# Side-chain chemistry of a nanobody against an ArnR1-like winged-helix protein

A surface that sets aromatic and aliphatic side chains beside lysine and arginine poses a double problem: a binder must cover the nonpolar atoms while leaving polar and charged groups with partners or with access to water. The largely helical site studied here, on an ArnR1-like winged helix-turn-helix domain-containing protein from Listeria fleischmannii, was such a surface. Every structure and every verdict on binding came from prediction rather than measurement.

The target sequence, possibly a single domain of the protein, was: MNETNKQCAYQLLMYLDKGSKITISNSKIPRVLNLYPYEAIKSILTTFVHYKFVLESFSTNEASTYYLTKRGNQLINKLNR

The starting nanobody (VHH) was: QVQLVQSGGGLVQAGGSLRLSCAASVRLLDIDAMGWYRQAPGKQRELVADIFDDGSMRYADSGKGRFTISRDNAKNTVYLQMNRLKPEDTAVYYCHALRVLRGIELAWGQGTQVTVSS

Folding the sequences together gives this model.
């Protein structure tokens, strides 16, 4: 659980670092994240929205797009040190 | 695991001031966000103020202009200065910390009662 959460959060941040956004739904999980349950990814994204590391923009068909903020980018830069 | 030890709080008359302290078991530079939430009886826990490792801060509207969050990195401690307290500020105040480096780690202090009498 905590080990999976650590790996999932790290991989999610690396995905955001590369593309500055993620679009995700229960049925469409990016390939690099597809070994993680959607609920785990969504929980992490909800936390990131709360702390303004990402901004959520609802797309269509129940998918949401999350955009990396300046604060989120600073978090990623700290992790890459 | 981050451990948070709170101090301060208590009973104060309306218009008075209190300072809350929260000491962390790790360096504040290793914490991504730290601050306070509060919960009054019958209400949901709500953000009061927090501070990020880059120094940026958030304040809830309910305390804006009256509450000031600050930190002392040498003491691994964050402070909430609460001025011009109102009876509506009566609640249990919880220190909170977020670390992302090791996954999502959310830590909470033990809680401190603040009671503002009219």
């Amino acid at each position: 659980m905590n080990e999976t959460n650590k790996q999932c959060a790290y991989q999610l941040l690396m995905y955001l670092d590369k593309g500055s956004k993620i679009t995700i739904s229960n049925s469409k999980i990016p390939r690099v994240l597809n070994l993680y349950p959607y609920e785990a990814i969504k929980s992490i994204l909800t936390t990131f929205v709360h702390y303004k590391f990402v901004l959520e923009s609802f797309s269509t068909n129940e998918a949401s797009t999350y955009y990396l903020t300046k604060r989120g980018n600073q978090l990623i830069n700290k992790l890459n040190r | 695991q981050v451990q948070l030890v709170q101090s301060g709080g208590g009973l104060v008359q309306a218009g008075g001031s209190l300072r809350l302290s929260c000491a962390a078991s790790v360096r504040l530079l290793d914490i991504d966000a730290m601050g306070w939430y509060r919960q009054a009886p019958g209400k949901q826990r709500e953000l009061v103020a927090d501070i990020f490792d880059d120094g940026s801060m958030r304040y809830a509207d309910s305390g804006k202009g009256r509450f000031t969050i600050s930190r002392d990195n040498a003491k691994n401690t964050v402070y909430l200065q609460m001025n011009r307290l109102k009876p509506e500020d009566t609640a249990v105040y919880y220190c909170h910390a977020l670390r992302v480096l090791r996954g999502i780690e959310l830590a909470w202090g033990q809680g401190t009662q603040v009671t503002v009498s009219s």

Residues were numbered sequentially along each chain, without an antibody numbering scheme. Each design was made from, and compared with, the best one so far, termed the incumbent.

## CDR2 and CDR3 around the target's Tyr51

With Phe52Tyr in CDR2, the starting nanobody was outperformed as a predicted binder, and the substitution was kept. Phenylalanine had rested against the target's Tyr51, Phe53 and Arg71. Tyrosine retained the latter two contacts and hydrogen-bonded to the Tyr51 backbone, suggesting that its hydroxyl supplied a useful polar anchor.

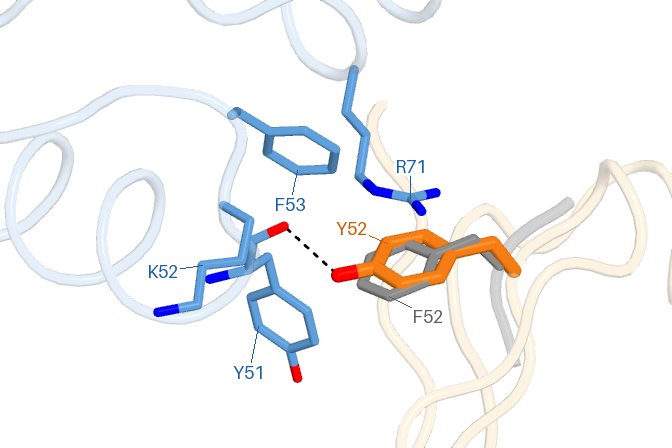
Phe52Tyr, with the old side chain in gray, the new one in orange, and target Tyr51, Lys52, Phe53 and Arg71 in blue. In every panel, a dashed line is a polar contact in that particular model; a bond that most other predictions lack is treated as absent in the text.

Compared with the new incumbent, the Arg58His design was predicted to bind far more weakly. The CDR2 arginine had hydrogen-bonded to the backbone of target His50, which the shorter histidine perhaps could not reach, although no reliable complex emerged to confirm this.

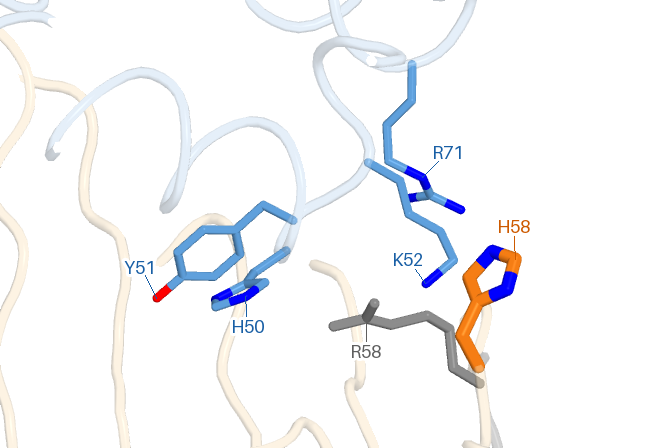
Arg58His beside target His50, Tyr51, Lys52 and Arg71.

Against the incumbent, Leu98Pro in CDR3 lost heavily on computed affinity. Leucine had lain against the target's Tyr51 and Phe53, whereas the variant could not be placed with confidence. Proline may have both reduced that nonpolar contact and distorted the loop.

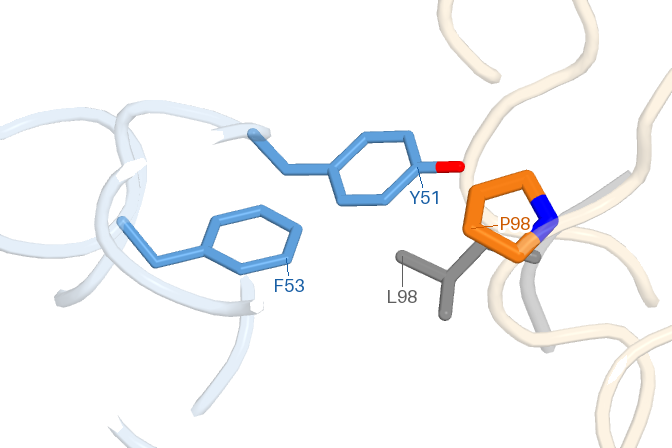
Leu98Pro laid onto the earlier design's pose, with target Tyr51 and Phe53.

Where Arg58Glu was made, predicted affinity fell. The binding geometry was uncertain, but a carboxylate cannot donate a hydrogen bond as arginine does, so the link to the target's His50 backbone was probably lost.

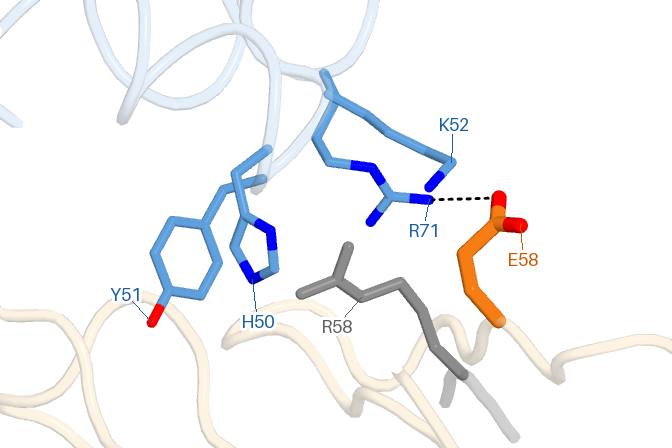
Arg58Glu beside target His50, Tyr51, Lys52 and Arg71.

The Arg58Lys substitution severely compromised modelled affinity. Lysine preserved the positive charge yet gave no dependable pose. Taken with histidine and glutamate, this suggested that the bond to target His50 depended on the reach and shape of arginine's guanidinium group.

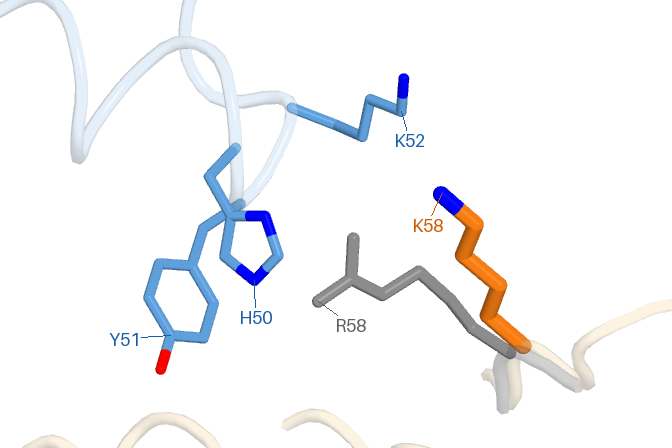
Arg58Lys laid onto the earlier design's pose, with target His50, Tyr51 and Lys52.

## The charged rim

Asp54Leu in CDR2 was predicted to be strongly affinity-reducing. Aspartate had only grazed the target's Arg71 and Gln74, and the variant had no trustworthy placement. Such light contact did not explain so large a loss, though a negative charge near Arg71 may have mattered.

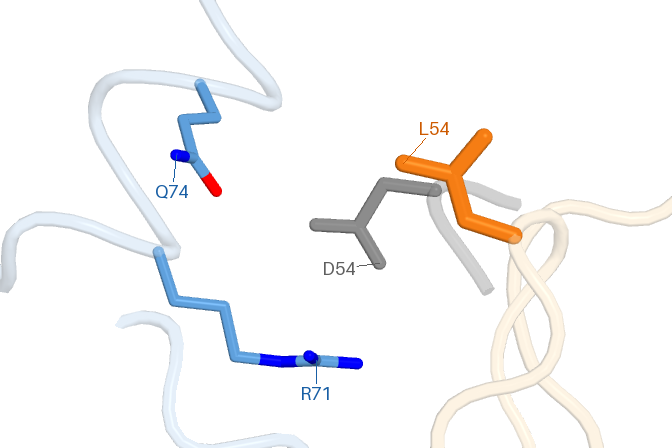
Asp54Leu near target Arg71 and Gln74.

With Arg102Leu in CDR3, the incumbent was roughly matched as a predicted binder and stayed in place. Both side chains merely brushed target Lys6, consistent with a peripheral position. The binder's Ile104 lost contact with target Ala9 at no evident cost.

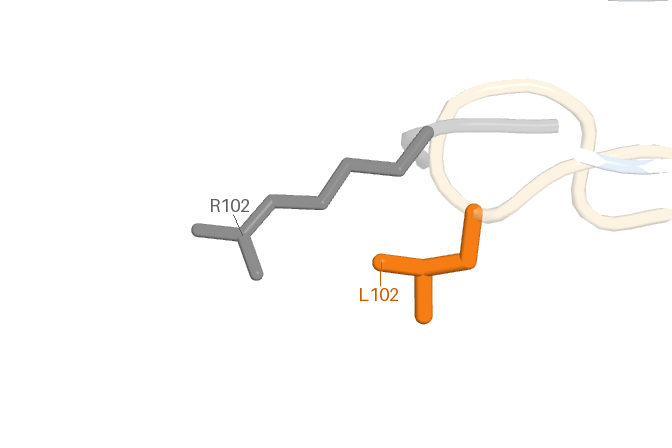
Arg102Leu, with no target residue near enough to be drawn.

## The aromatic patch

Set beside the incumbent, the Leu98Trp design was expected to bind far more weakly. Leucine's fit against target Tyr51 and Phe53 gave way to an unresolved binding mode. Since both proline and the bulky indole fared badly, this position appeared to require something close to leucine's size and shape.

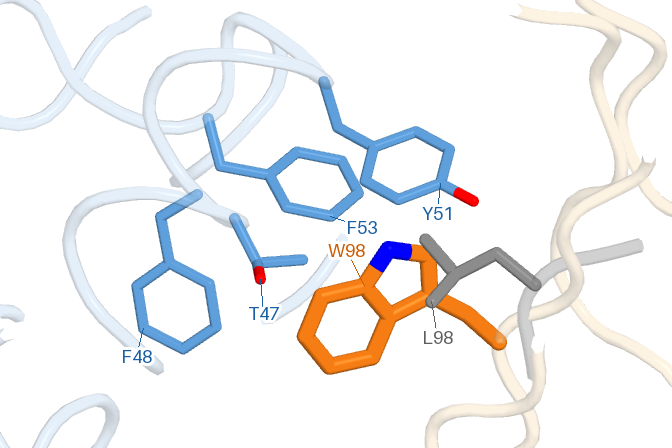
Leu98Trp among target Thr47, Phe48, Tyr51 and Phe53.

Against the incumbent, His96Tyr + Gly103Val + Ile104Phe lost by a wide margin on predicted affinity. In the unaltered CDR3, His96 had packed against and hydrogen-bonded to target Tyr51, Gly103 had skimmed target Lys6 and Ala9, and Ile104 had met target Ala9, Ile44 and Phe48. No credible complex was obtained, and the loss could not be assigned to any one substitution.

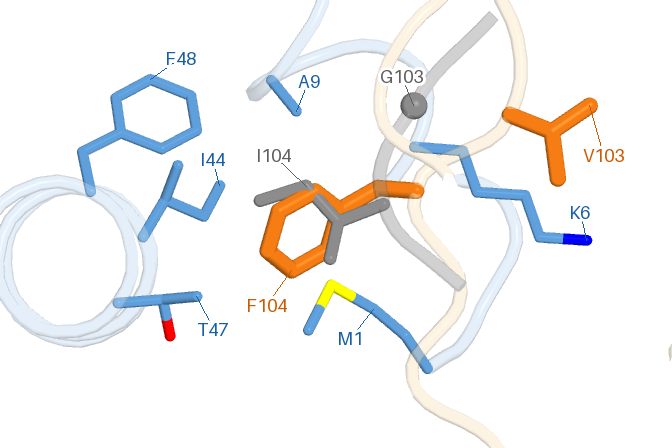
Gly103Val + Ile104Phe near target Lys6, Ala9, Ile44, Thr47 and Phe48.

Where Tyr52Met was introduced, computed affinity dropped steeply. The pose was indeterminate, but methionine offered neither a hydroxyl for the target's Tyr51 backbone nor a flat ring for its Phe53 and Arg71. The ring probably mattered in itself, since phenylalanine had supported the starting interface.

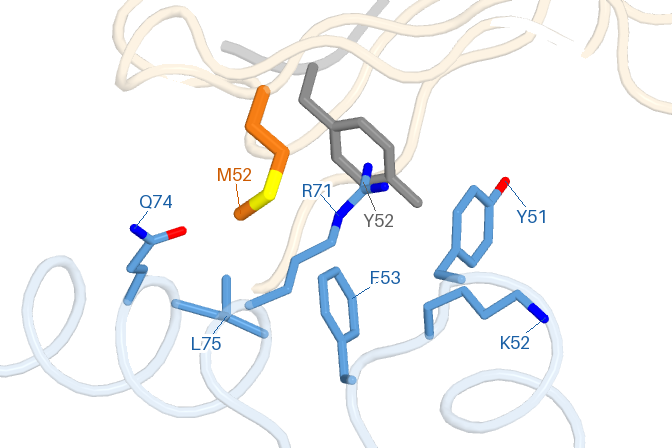
Tyr52Met among target Tyr51, Phe53, Arg71 and Leu75.

The Ala33Trp substitution in CDR1 compromised predicted affinity. Tryptophan touched target Tyr51 as alanine had, but the binder's Tyr37 lost its packing against target His50. The binder's Arg58 also gave up its backbone hydrogen bond and lay near the like-charged target Lys52. The added bulk seemingly displaced neighbouring contacts.

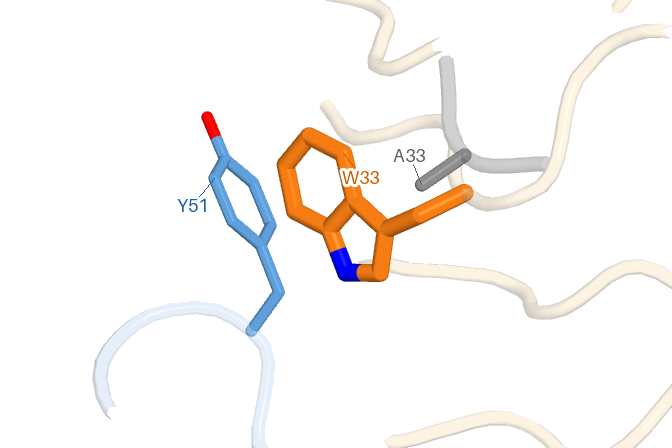
Ala33Trp beside target Tyr51.

His96Arg was computed to be affinity-enhancing and became part of the incumbent. Arginine preserved both the hydrogen bond and the packing with target Tyr51. Elsewhere, the binder's Tyr52 gained packing against that same residue and its Val100 reached target Leu79, so the benefit may have come from better seating of the whole interface.

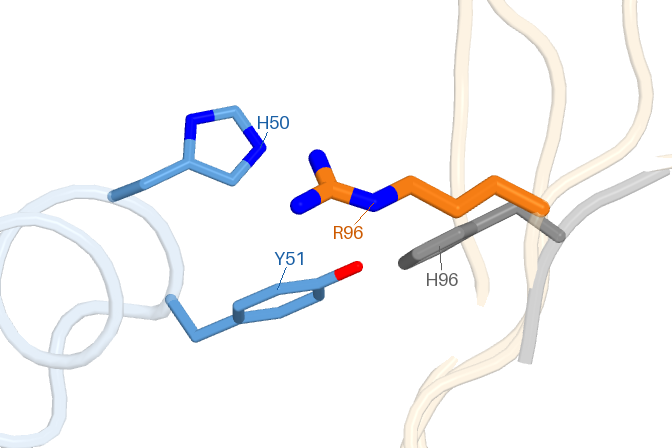
His96Arg beside target His50 and Tyr51.

## The helix bearing the target's Leu75 and Lys78

With Asp32Val in CDR1, the incumbent was surpassed as a predicted binder, and valine was carried forward. Aspartate had formed a salt bridge with target Lys78; valine instead nestled against the target's Phe53, Leu75 and Lys78. The binder's Ile104 and Glu105 gained contacts with target Leu13 and Lys6, respectively, while its Val100 left Leu75. Covering nonpolar surface was apparently worth more than an ion pair that had to compete with water.

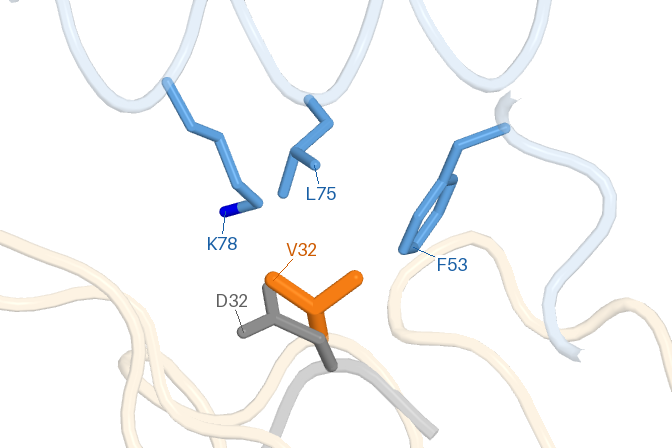
Asp32Val beside target Phe53, Leu75 and Lys78.

Relative to this incumbent, the Leu101Arg design was predicted to bind more weakly. Neither side chain held a persistent contact with the target, and the binder's Val100 regained target Leu75, so the contacts left the decline unexplained.

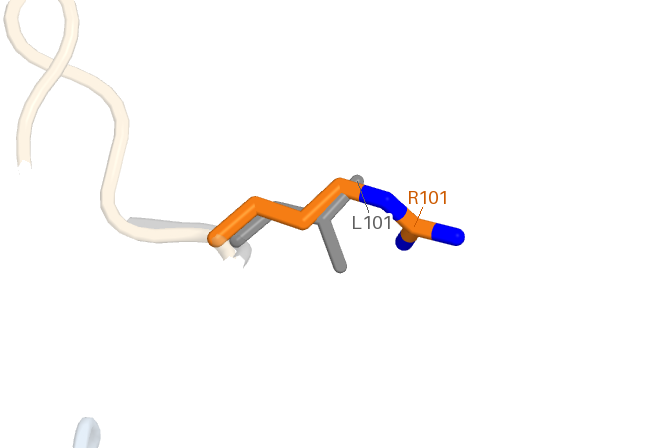
Leu101Arg, with no target residue close enough to be shown.

## The target's Tyr51 and the flanking helices

Against the incumbent, Arg96Glu lost on modelled affinity. Glutamate still hydrogen-bonded to target Tyr51 but no longer packed against it. Histidine and arginine had each done both, which suggested that covering the ring mattered, although the reversed charge may also have contributed.

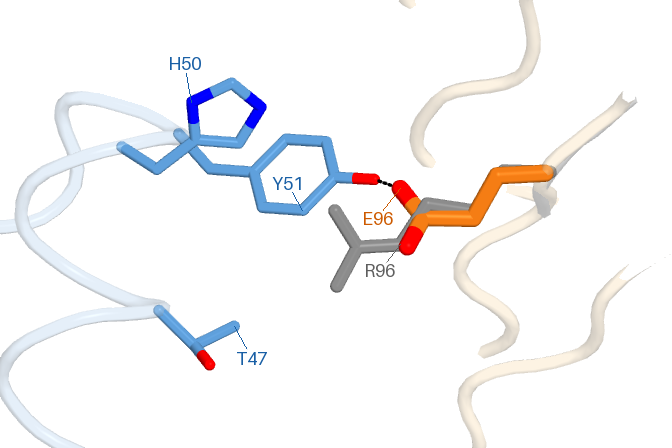
Arg96Glu near target Thr47, His50 and Tyr51.

Where Tyr52Arg was made, predicted affinity fell sharply. Tyrosine had bonded to the target's Tyr51 backbone and lain against Tyr51 and Arg71, whereas the variant found no convincing orientation. As with methionine, loss of the ring was a plausible cause, perhaps compounded by repulsion from Arg71.

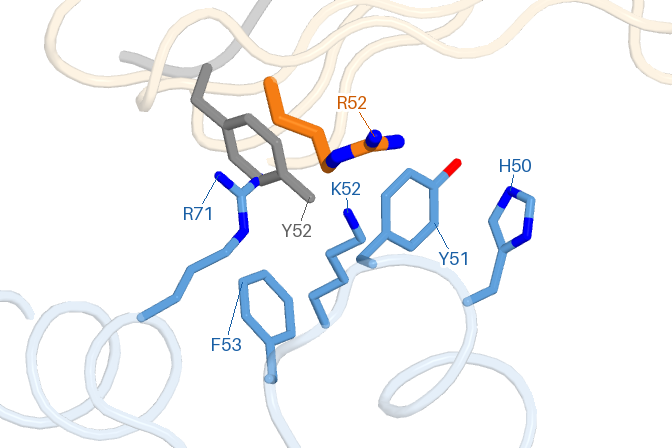
Tyr52Arg among target His50, Tyr51, Lys52, Phe53 and Arg71.

The Leu29Ser + Ser56Val + Ile104Phe substitutions boosted computed affinity, and all three were retained. Position 29 gave up a glancing contact with target Lys78, and position 56 exchanged a hydrogen bond to target Arg71 for a faint touch. Phe104 kept isoleucine's contacts with the target's Ala9 and Phe48, lost Leu13, and added Ile44 and Thr47. The binder's Tyr52 and Val100 recovered target Phe53 and Leu75, respectively, while its Val32 and Glu105 released target Lys78 and Lys6. The broader ring may have suited this nonpolar surface, but its contribution was never isolated.

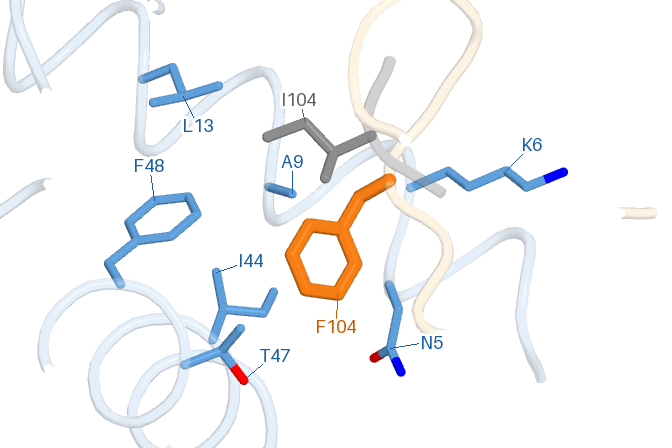
Ile104Phe among target Ala9, Leu13, Ile44, Thr47 and Phe48.

Ala33Val was predicted to be essentially affinity-neutral and was not adopted. Valine maintained contact with target Tyr51, and the binder's Glu105 regained target Lys6. However, the binder's Arg96 lost its hydrogen bond to target Tyr51, and its Tyr52 lost packing against target Tyr51 and Phe53. The position seemed to tolerate modest enlargement without profiting from it.

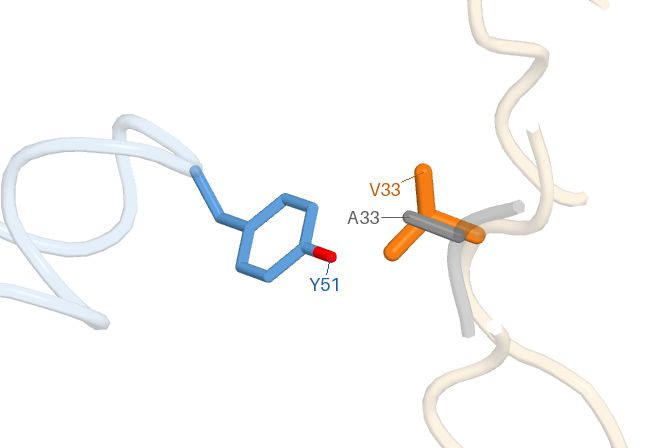
Ala33Val beside target Tyr51.

## The interface as a whole

The best design carried Leu29Ser + Asp32Val + Phe52Tyr + Ser56Val + His96Arg + Ile104Phe. It was predicted to bind far better than the starting nanobody, through a confidently modelled interface.

Its sequence was: QVQLVQSGGGLVQAGGSLRLSCAASVRLSDIVAMGWYRQAPGKQRELVADIYDDGVMRYADSGKGRFTISRDNAKNTVYLQMNRLKPEDTAVYYCRALRVLRGFELAWGQGTQVTVSS

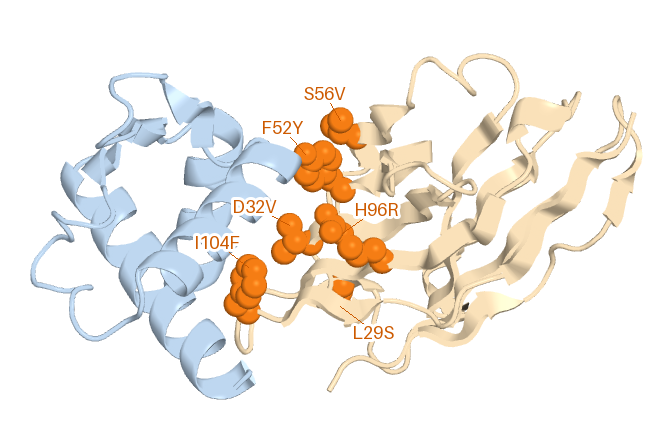
The final complex, with the target in pale blue, the binder in pale orange, and side chains that differ from the start as orange spheres.

The predictions favored a binder that surrounded the target's Tyr51 with side chains combining packing and hydrogen bonding. On the binder, this meant tyrosine at 52, arginine at 96, leucine at 98 and a small residue at 33. Framework Tyr37 and Leu47 engaged target His50, while arginine at 58 bonded to its backbone. On the flanks, the favored design placed nonpolar Val32 and Val100 over the target's Phe53, Leu75 and Leu79, and Phe104 over its Ala9, Ile44, Thr47 and Phe48. The binder's Asp53 and Asp54 paired with target Lys78 and Arg71, respectively.

The predictions disfavored replacing the binder's Arg58, even with lysine, removing the ring at 52, or exchanging Asp54 for leucine. They also argued against proline or tryptophan at 98, tryptophan at 33, glutamate at 96 and arginine at 101. Overall, they favored closely fitted packing on the aromatic patch, with acidic side chains reserved for the target's basic rim.